# Shaping a minibinder against a sigma-70 factor

An arginine stood out in the target site, its charged side chain projecting from a helix otherwise rich in leucine. The target was an RNA polymerase sigma-70 factor from Bacteroidota, and the binder was a three-helix protein of 67 residues. All structures and binding effects described here were computed, and none was measured at the bench.

Target sequence: MSYPSDAELLDLLKKDGRRAFDTIYRKYWEQLYLYAFRMSADRELAQNIIQDVFVGLWHKLDHLEITALDTYLFQAVKYQVFKHYRNQKFSREVLESQFEEFVVENPISAADSELSQSIFTFINQLPEKRKEIFLMNKLHDLSIEQIAVEMKISKQTVKNQLTSALKQLRLDLNDLMLLLLGLFFW

Starting binder: MKISEEIAKRFFEFVEELLEILGPDLDEETKRKFRRMAIDALESGDPQDVEKFLDAYFDHLEKKIQQ

Computed backbone of the complex, before any changes:
Amino acid sequence: MSYPSDAELLDLLKKDGRRAFDTIYRKYWEQLYLYAFRMSADRELAQNIIQDVFVGLWHKLDHLEITALDTYLFQAVKYQVFKHYRNQKFSREVLESQFEEFVVENPISAADSELSQSIFTFINQLPEKRKEIFLMNKLHDLSIEQIAVEMKISKQTVKNQLTSALKQLRLDLNDLMLLLLGLFFW
Amino acid sequence: MKISEEIAKRFFEFVEELLEILGPDLDEETKRKFRRMAIDALESGDPQDVEKFLDAYFDHLEKKIQQ
């Protein structure tokens, strides 16, 4: 069955959001489910994630500022997987395996090595201790105080590691974003 | 022209990662503000606007750490 292009669907969202929603759901649900399942290895979780993604889209129909529909939907799936693992009880033994789920390449962009990088690629390049502290804070929502206790270091050391992680990521992402911009505006 | 559309999708993809992965605790109003800055920077084509967006966003995140 042939579906409208994403451009046609984005136009339909402006005119008749509920009709666009039904079409978007039918076009994307299986692709998004398979993507969520690859990231989670859990059928029930993947089903719940797809439900949450489309519930979120429905609630935002009147406020949508989407420029790339497929990107929006696949990133929403990534976010829901991240949110799920963020809500699980913290375990240092499990931290790396949960992070590996986020390093999975986006299926839409997998063909170009320079353009296939994601924030998780750069997080993975952080020094091990800095990466661990950063993931505790961002993946498991541990406070600076909680991390300090867990790692047996001062709160100031935790703050310094988080700040250093952000500065390292800032430089990497600035370079990538400027590269993308230069290619876009040839 | 196809390259430009695909690049815009990648730029927007990274903006969403910046907001949702690095700033999970930000409220939706704040995320919307930074998203608009990033979109405006892409549309302007000025590299300095992209740099300003990244600077503003990362400065915001760093301030939250110091609090």

That arginine was the target's Arg170. In the starting model, binder helix 3 lay against it, while helix 1 reached target residues including Ile119, Leu173 and Met177. Each trial mutated the incumbent, meaning the best binder so far, and was compared with it.

## Trial 1: Phe12Ser and Glu17Val

For the Phe12Ser and Glu17Val variant, predicted affinity rose relative to the starting binder, making it the incumbent. Glu17 had formed a salt bridge with the target's Lys78, touched Ser118 and Ile119, and hydrogen-bonded to the Ile119 backbone. In a shifted pose, valine kept only the Ile119 packing. A nonpolar side chain may suit that neighbour better, but Phe12Ser could also have contributed, despite having no lasting contact before or after.

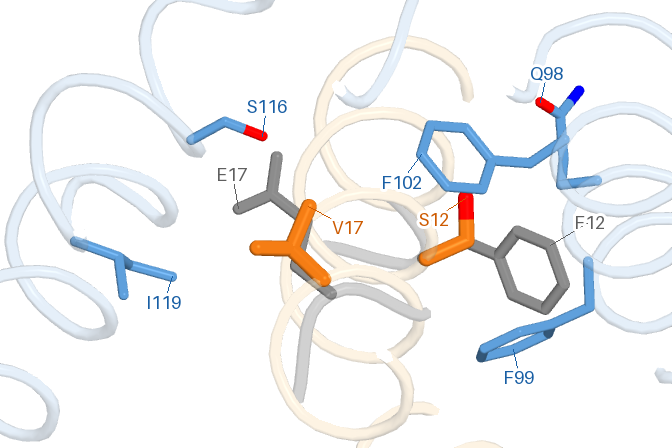
Glu17Val and Phe12Ser, with the old binder laid onto the new pose: old side chains are gray, new ones orange, and target residues, including Phe99, Phe102 and Ile119, blue. These views use one predicted model apiece and draw its polar contacts as dashes; the text goes by what most predictions agree on, which may be fewer bonds.

## Trial 2: Glu16Arg and Leu18Arg

The binder bearing Glu16Arg and Leu18Arg was predicted to engage the target less tightly than the incumbent and was dropped. Leu18 had rested on the target's Leu173. In a different pose, Arg18 hydrogen-bonded to the backbone at the target's C-terminal end, touched Trp186 and approached the similarly charged Lys78. Position 16 stayed free of the target, so putting charge into a hydrophobic contact seemed the likelier problem.

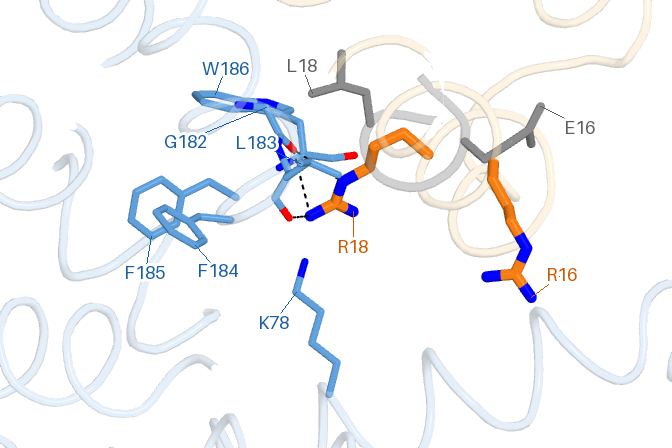
Leu18Arg and Glu16Arg, with the old binder overlaid on the new pose, and target Lys78, Leu183 and Trp186.

## Trial 3: Arg35Lys and Ile39Val

Taken together, Arg35Lys and Ile39Val appeared binding-neutral in the model, and the incumbent stayed. Both were conservative swaps on helix 2, where neither position held a target contact before or after. The binder's Glu51 picked up the target's Met177 without evident benefit.

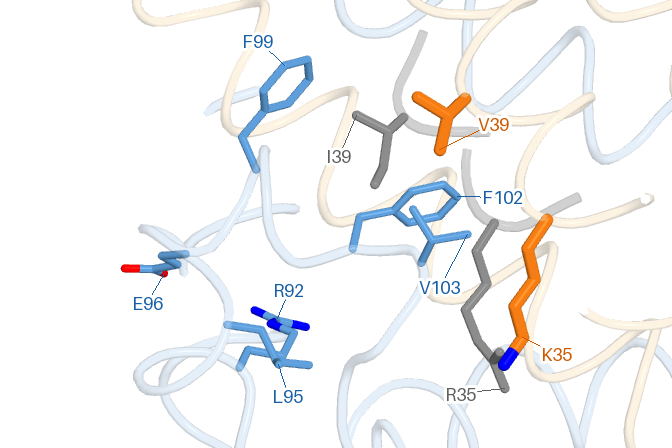
Ile39Val and Arg35Lys, with target Leu95, Phe99 and Phe102.

## Trial 4: Glu16Met and Leu18Thr

With Glu16Met and Leu18Thr, computed affinity fell, so neither was kept. Met16 reached the target's Phe99 and Phe102 where glutamate had found no partner, but Thr18 gave up Leu173 and only grazed Ile119. As in trial 2, losing leucine's hydrophobic contact may have outweighed what was gained.

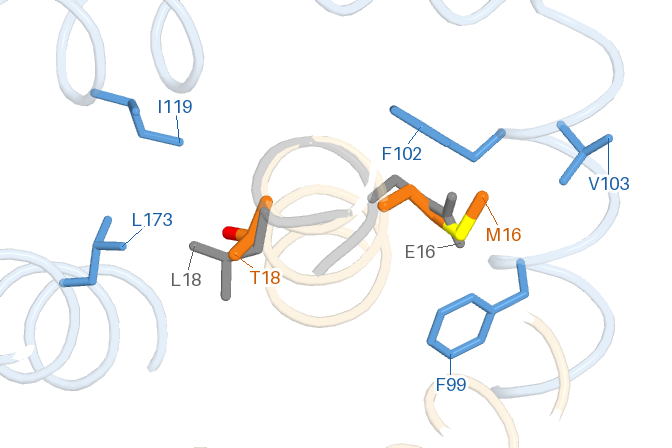
Glu16Met and Leu18Thr, with target Phe99, Phe102, Ile119 and Leu173.

## Trial 5: Asp59Thr and Leu61Ala

The binder carrying Asp59Thr and Leu61Ala was modelled to bind far less tightly and was discarded. On helix 3, Thr59 lost the salt bridge to the target's Arg170, and Ala61 scarcely reached Leu166. The binder's Glu62 also lost its Arg170 bridge. Removing charge pairing and hydrophobic bulk together probably explained the large drop.

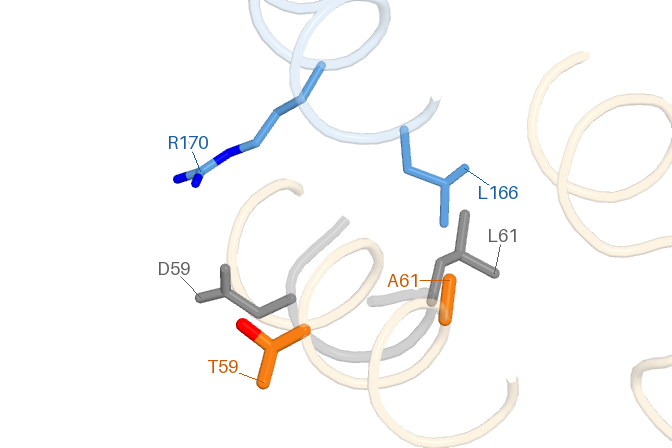
Leu61Ala and Asp59Thr, with target Leu166 and Arg170.

## Trial 6: Glu13Asn and Leu42Tyr

As a pair, Glu13Asn and Leu42Tyr appeared to disfavor predicted binding and were left behind. Asn13 lost a faint touch on the target's Leu115, while Tyr42, on helix 2, newly brushed Phe185. Elsewhere, the binder's Pro47 gained packing and Glu51 lost some. These mixed changes offered no clear explanation.

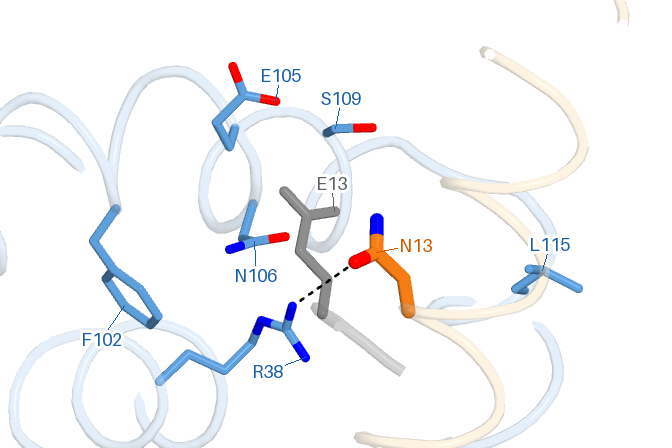
Glu13Asn, with target Asn106, Ser109 and Leu115.

## Trial 7: Glu51Thr and Glu62Trp

For the Glu51Thr and Glu62Trp variant, expected affinity fell, and the incumbent held. Thr51 kept little of glutamate's contact with the target's Leu178. Trp62 spread across the target's Thr163, Leu166, Lys167 and Arg170 but could not form a salt bridge. The pose moved, and the binder's Asp59 lost its bridge too. Broader packing seemed a poor exchange for charge pairing at Arg170.

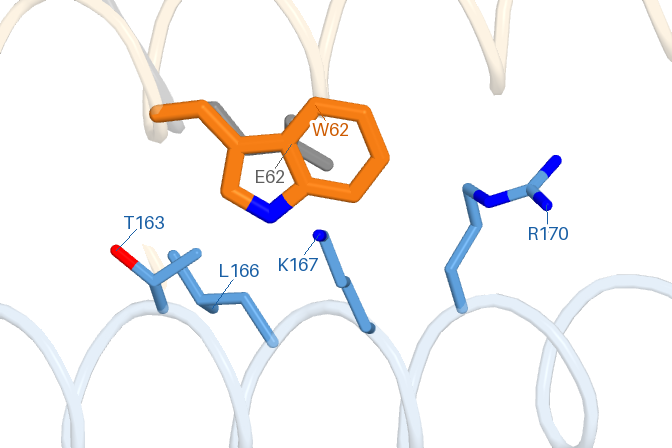
Glu62Trp, with target Thr163, Leu166, Lys167 and Arg170.

## Trial 8: Lys9Ser and Glu16Trp

With Lys9Ser and Glu16Trp, the binder was predicted to hold about as tightly as the incumbent, which remained. Position 9 had no partner either way. Trp16 found the target's Phe82 and Ala110 in a shifted pose, while helix 3 lost some packing against Leu169 and Arg170. Gains and losses may have cancelled.

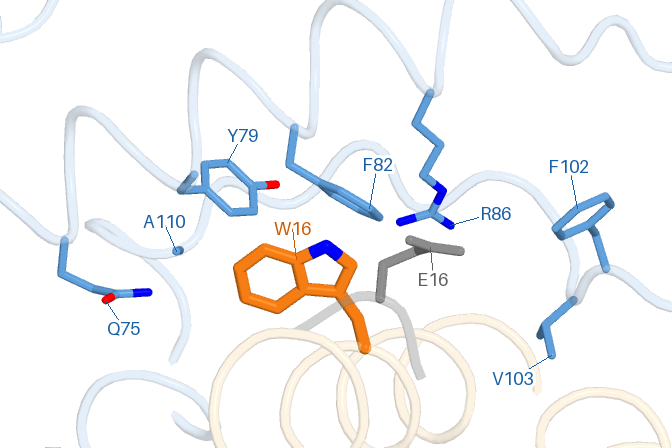
Glu16Trp, with target Tyr79, Phe82 and Ala110.

## Trial 9: Glu20Lys and Gly45Pro

Together, Glu20Lys and Gly45Pro appeared to favor binding in the model, and both joined the incumbent. Glu20, on helix 1, had lacked a stable partner, whereas lysine lay against the target's Phe102 and Ile108, plausibly using its long hydrocarbon stem. The pose adjusted, and the binder's Glu51 gained a hydrogen bond to the target's Asn174. Pro45, like glycine, stayed off the target but might have stiffened its loop. Neither mutation was tested alone.

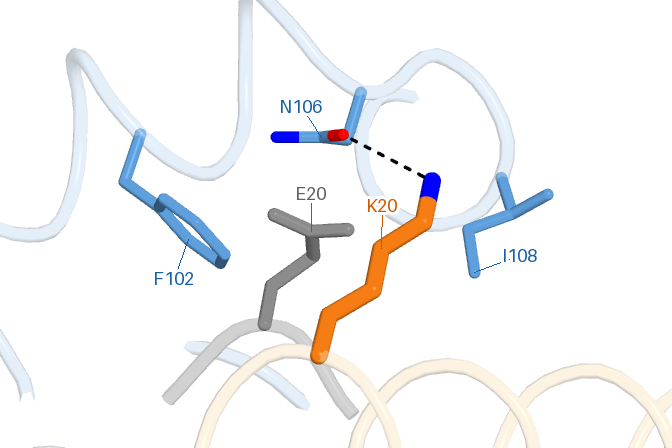
Glu20Lys, with target Phe102, Asn106 and Ile108.

## Trial 10: Phe58Ser and Ile65Glu

For Phe58Ser with Ile65Glu, predicted affinity fell sharply, and the pair was rejected. Phe58 had nestled among the target's Leu166, Leu169, Arg170 and Leu173, and Ile65 against Lys159, Leu162 and Leu166. The variant could not be placed reliably, so its contacts were unknown. Polar replacements presumably stripped helix 3 of much of its hydrophobic face.

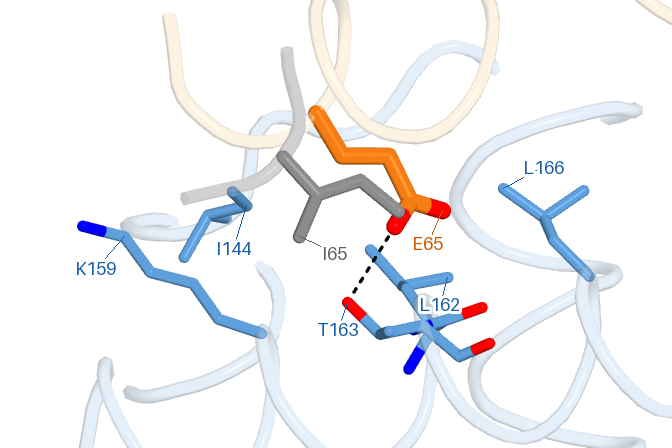
Ile65Glu, with target Lys159, Leu162 and Leu166.

## Trial 11: Ile3Leu and Ile7Val

The binder bearing Ile3Leu and Ile7Val was expected to engage about as tightly as the incumbent and was not adopted. Loop position 3 stayed out of the interface. On helix 1, Val7 still met the target's Leu181, suggesting that the shorter side chain sufficed.

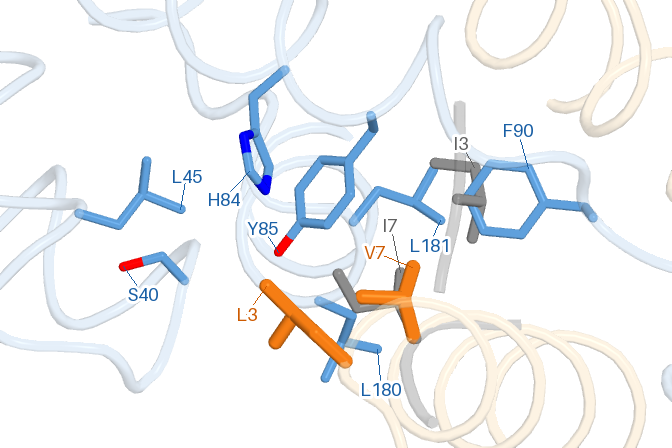
Ile7Val and Ile3Leu, with the old binder overlaid on the new pose, and target Leu180 and Leu181.

## Trial 12: Ile3Leu and Ile65Val

In combination, Ile3Leu and Ile65Val looked neutral for computed binding, leaving the incumbent in place. Leu3 again found no partner. The pose moved, and Val65 kept the target's Lys159 and Leu162 while losing Leu166. Position 65 apparently tolerated a slightly smaller hydrophobic residue.

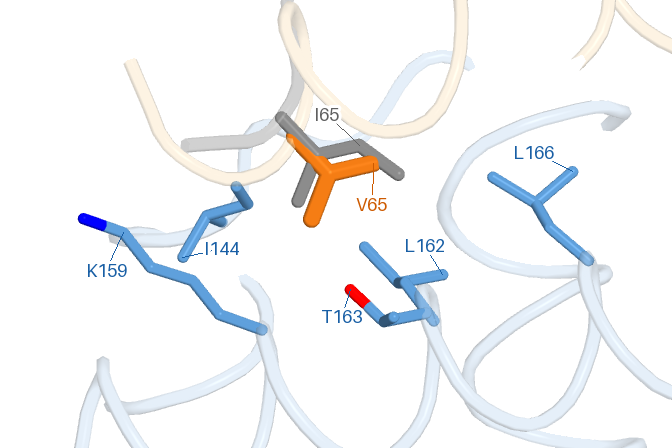
Ile65Val, with target Lys159, Leu162 and Leu166.

## Trial 13: Leu22Phe and Gln66Asp

For the Leu22Phe and Gln66Asp variant, modelled affinity stayed about level, so neither was carried forward. On helix 1, Phe22 retained the target's Phe134 and Lys138 and added Ile119, Leu166, Leu169 and Leu173. Asp66 surrendered glutamine's hydrogen bond to the target's Thr163. Either the changes offset each other or neither mattered much.

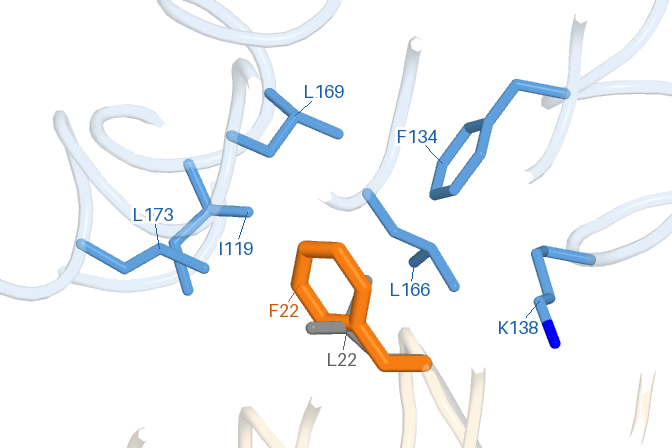
Leu22Phe, with the old binder overlaid on the new pose, and target Ile119, Phe134, Lys138 and Leu169.

## Trial 14: Pro24Gly and Leu54Ala

The binder with Pro24Gly and Leu54Ala was predicted to grip less tightly and was set aside. Gly24 lost proline's contact with the target's Lys138, and Ala54 kept Met177 but lost Asn174. The binder's nearby Phe58 also slipped off the target's Leu166 and Leu169. A floppier loop, a thinner helix 3 face or both could have been responsible.

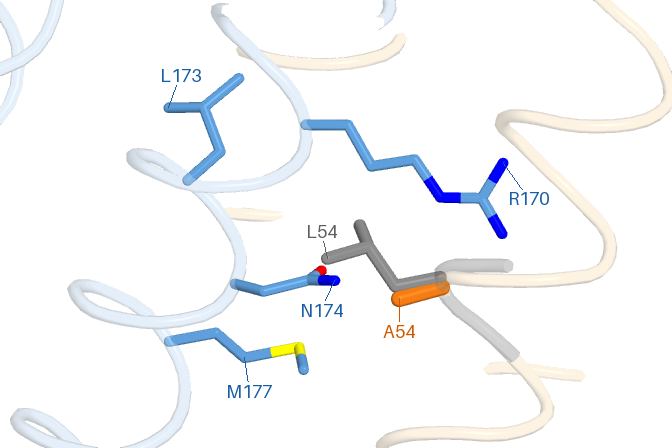
Leu54Ala, with target Leu173, Asn174 and Met177.

## Trial 15: Leu18Phe and Phe58Leu

Taken together, Leu18Phe and Phe58Leu appeared to disfavor modelled binding strongly, and the incumbent stood. In a shifted pose, Phe18 still touched the target's Leu173, but Leu58 kept only Arg170, losing Leu166, Leu169 and Leu173. A ring at position 18 apparently could not replace the one at 58.

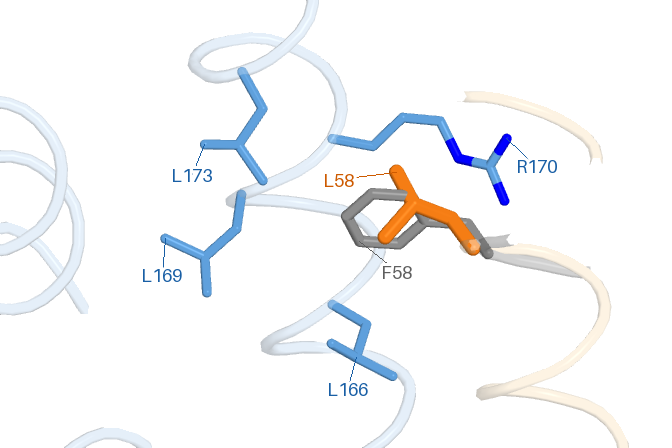
Phe58Leu, with target Leu166, Leu169, Arg170 and Leu173.

## Trial 16: Glu13Met and Leu22Ala

With Glu13Met and Leu22Ala, predicted affinity declined, and both were dropped. Met13 settled against the target's Asp112, which glutamate had only skimmed. Ala22 lost both the packing against the target's Phe134 and the backbone hydrogen bond to Lys138. Since phenylalanine had been tolerated there, position 22 probably needed bulk.

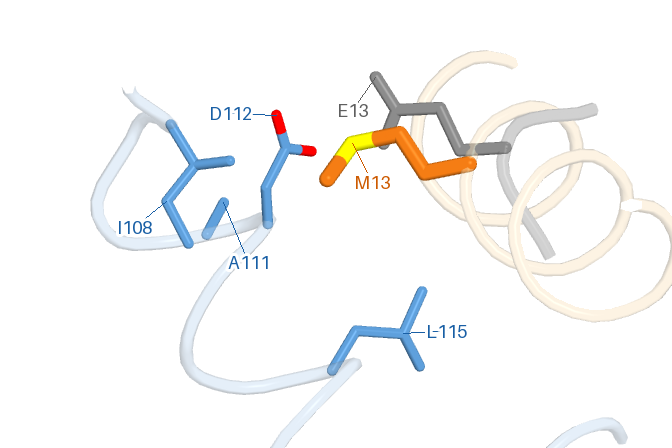
Glu13Met, with target Ile108, Asp112 and Leu115.

## Trial 17: Val50Ala and Leu61Tyr

The binder bearing Val50Ala and Leu61Tyr was computed to engage far less tightly and was rejected. Ala50 kept the target's Met177 but lost Leu181, while Tyr61 still met Leu166. The binder's Leu22 and Pro24 also let go of the target's Lys138. Too little bulk at one end of helix 3, or too much at the other, may have unsettled the fit.

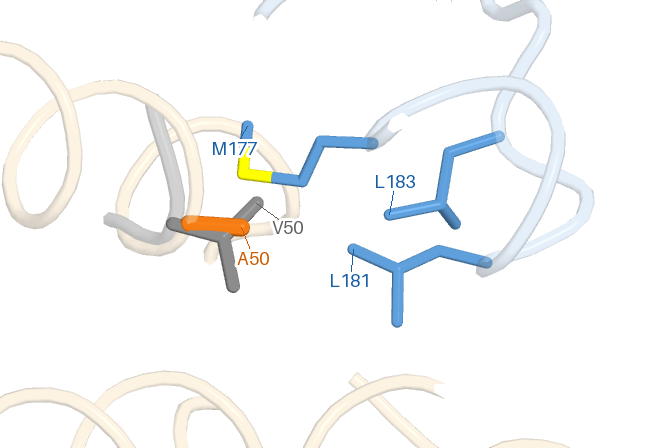
Val50Ala, with target Met177, Leu181 and Leu183.

## The resulting binder

The best design by prediction came from trial 9 and carried Phe12Ser, Glu17Val, Glu20Lys and Gly45Pro.

Final binder: MKISEEIAKRFSEFVEVLLKILGPDLDEETKRKFRRMAIDALESPDPQDVEKFLDAYFDHLEKKIQQ

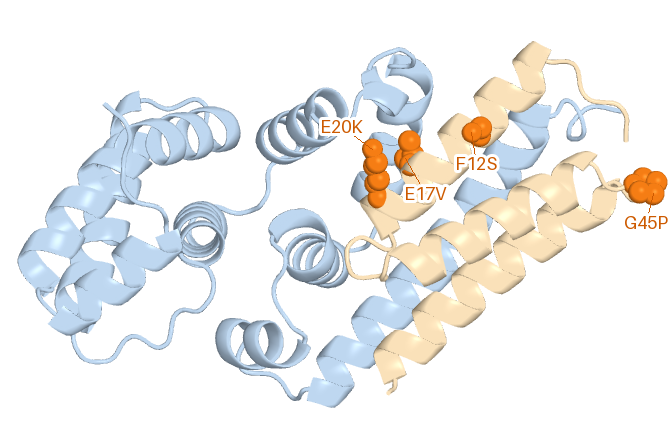
The whole final complex, with the target pale blue, the binder pale orange and side chains that differ from the start as orange spheres.

## What this target wants

The predictions favored a hydrophobic helix 3 face along the target's stretch from Leu162 to Leu181, with aromatic Phe58 flanked by aliphatic Val50, Leu54, Leu61 and isoleucine or valine at 65. Beside it, they favored the acidic binder residues Asp55, Asp59 and Glu62 around the target's Arg170.

On helix 1, the preferred design had valine at 17 against the target's Ile119, leucine at 18 against Leu173, lysine at 20 across Phe102 and Ile108, and a large hydrophobic residue at 22 against Phe134.

Because mutations came in pairs, these individual roles remained inferences. The predictions argued against polar residues at 18, removing the ring at 58, shrinking 22, 50, 54 or 61 to alanine, and trading the acids around the target's Arg170 for extra packing.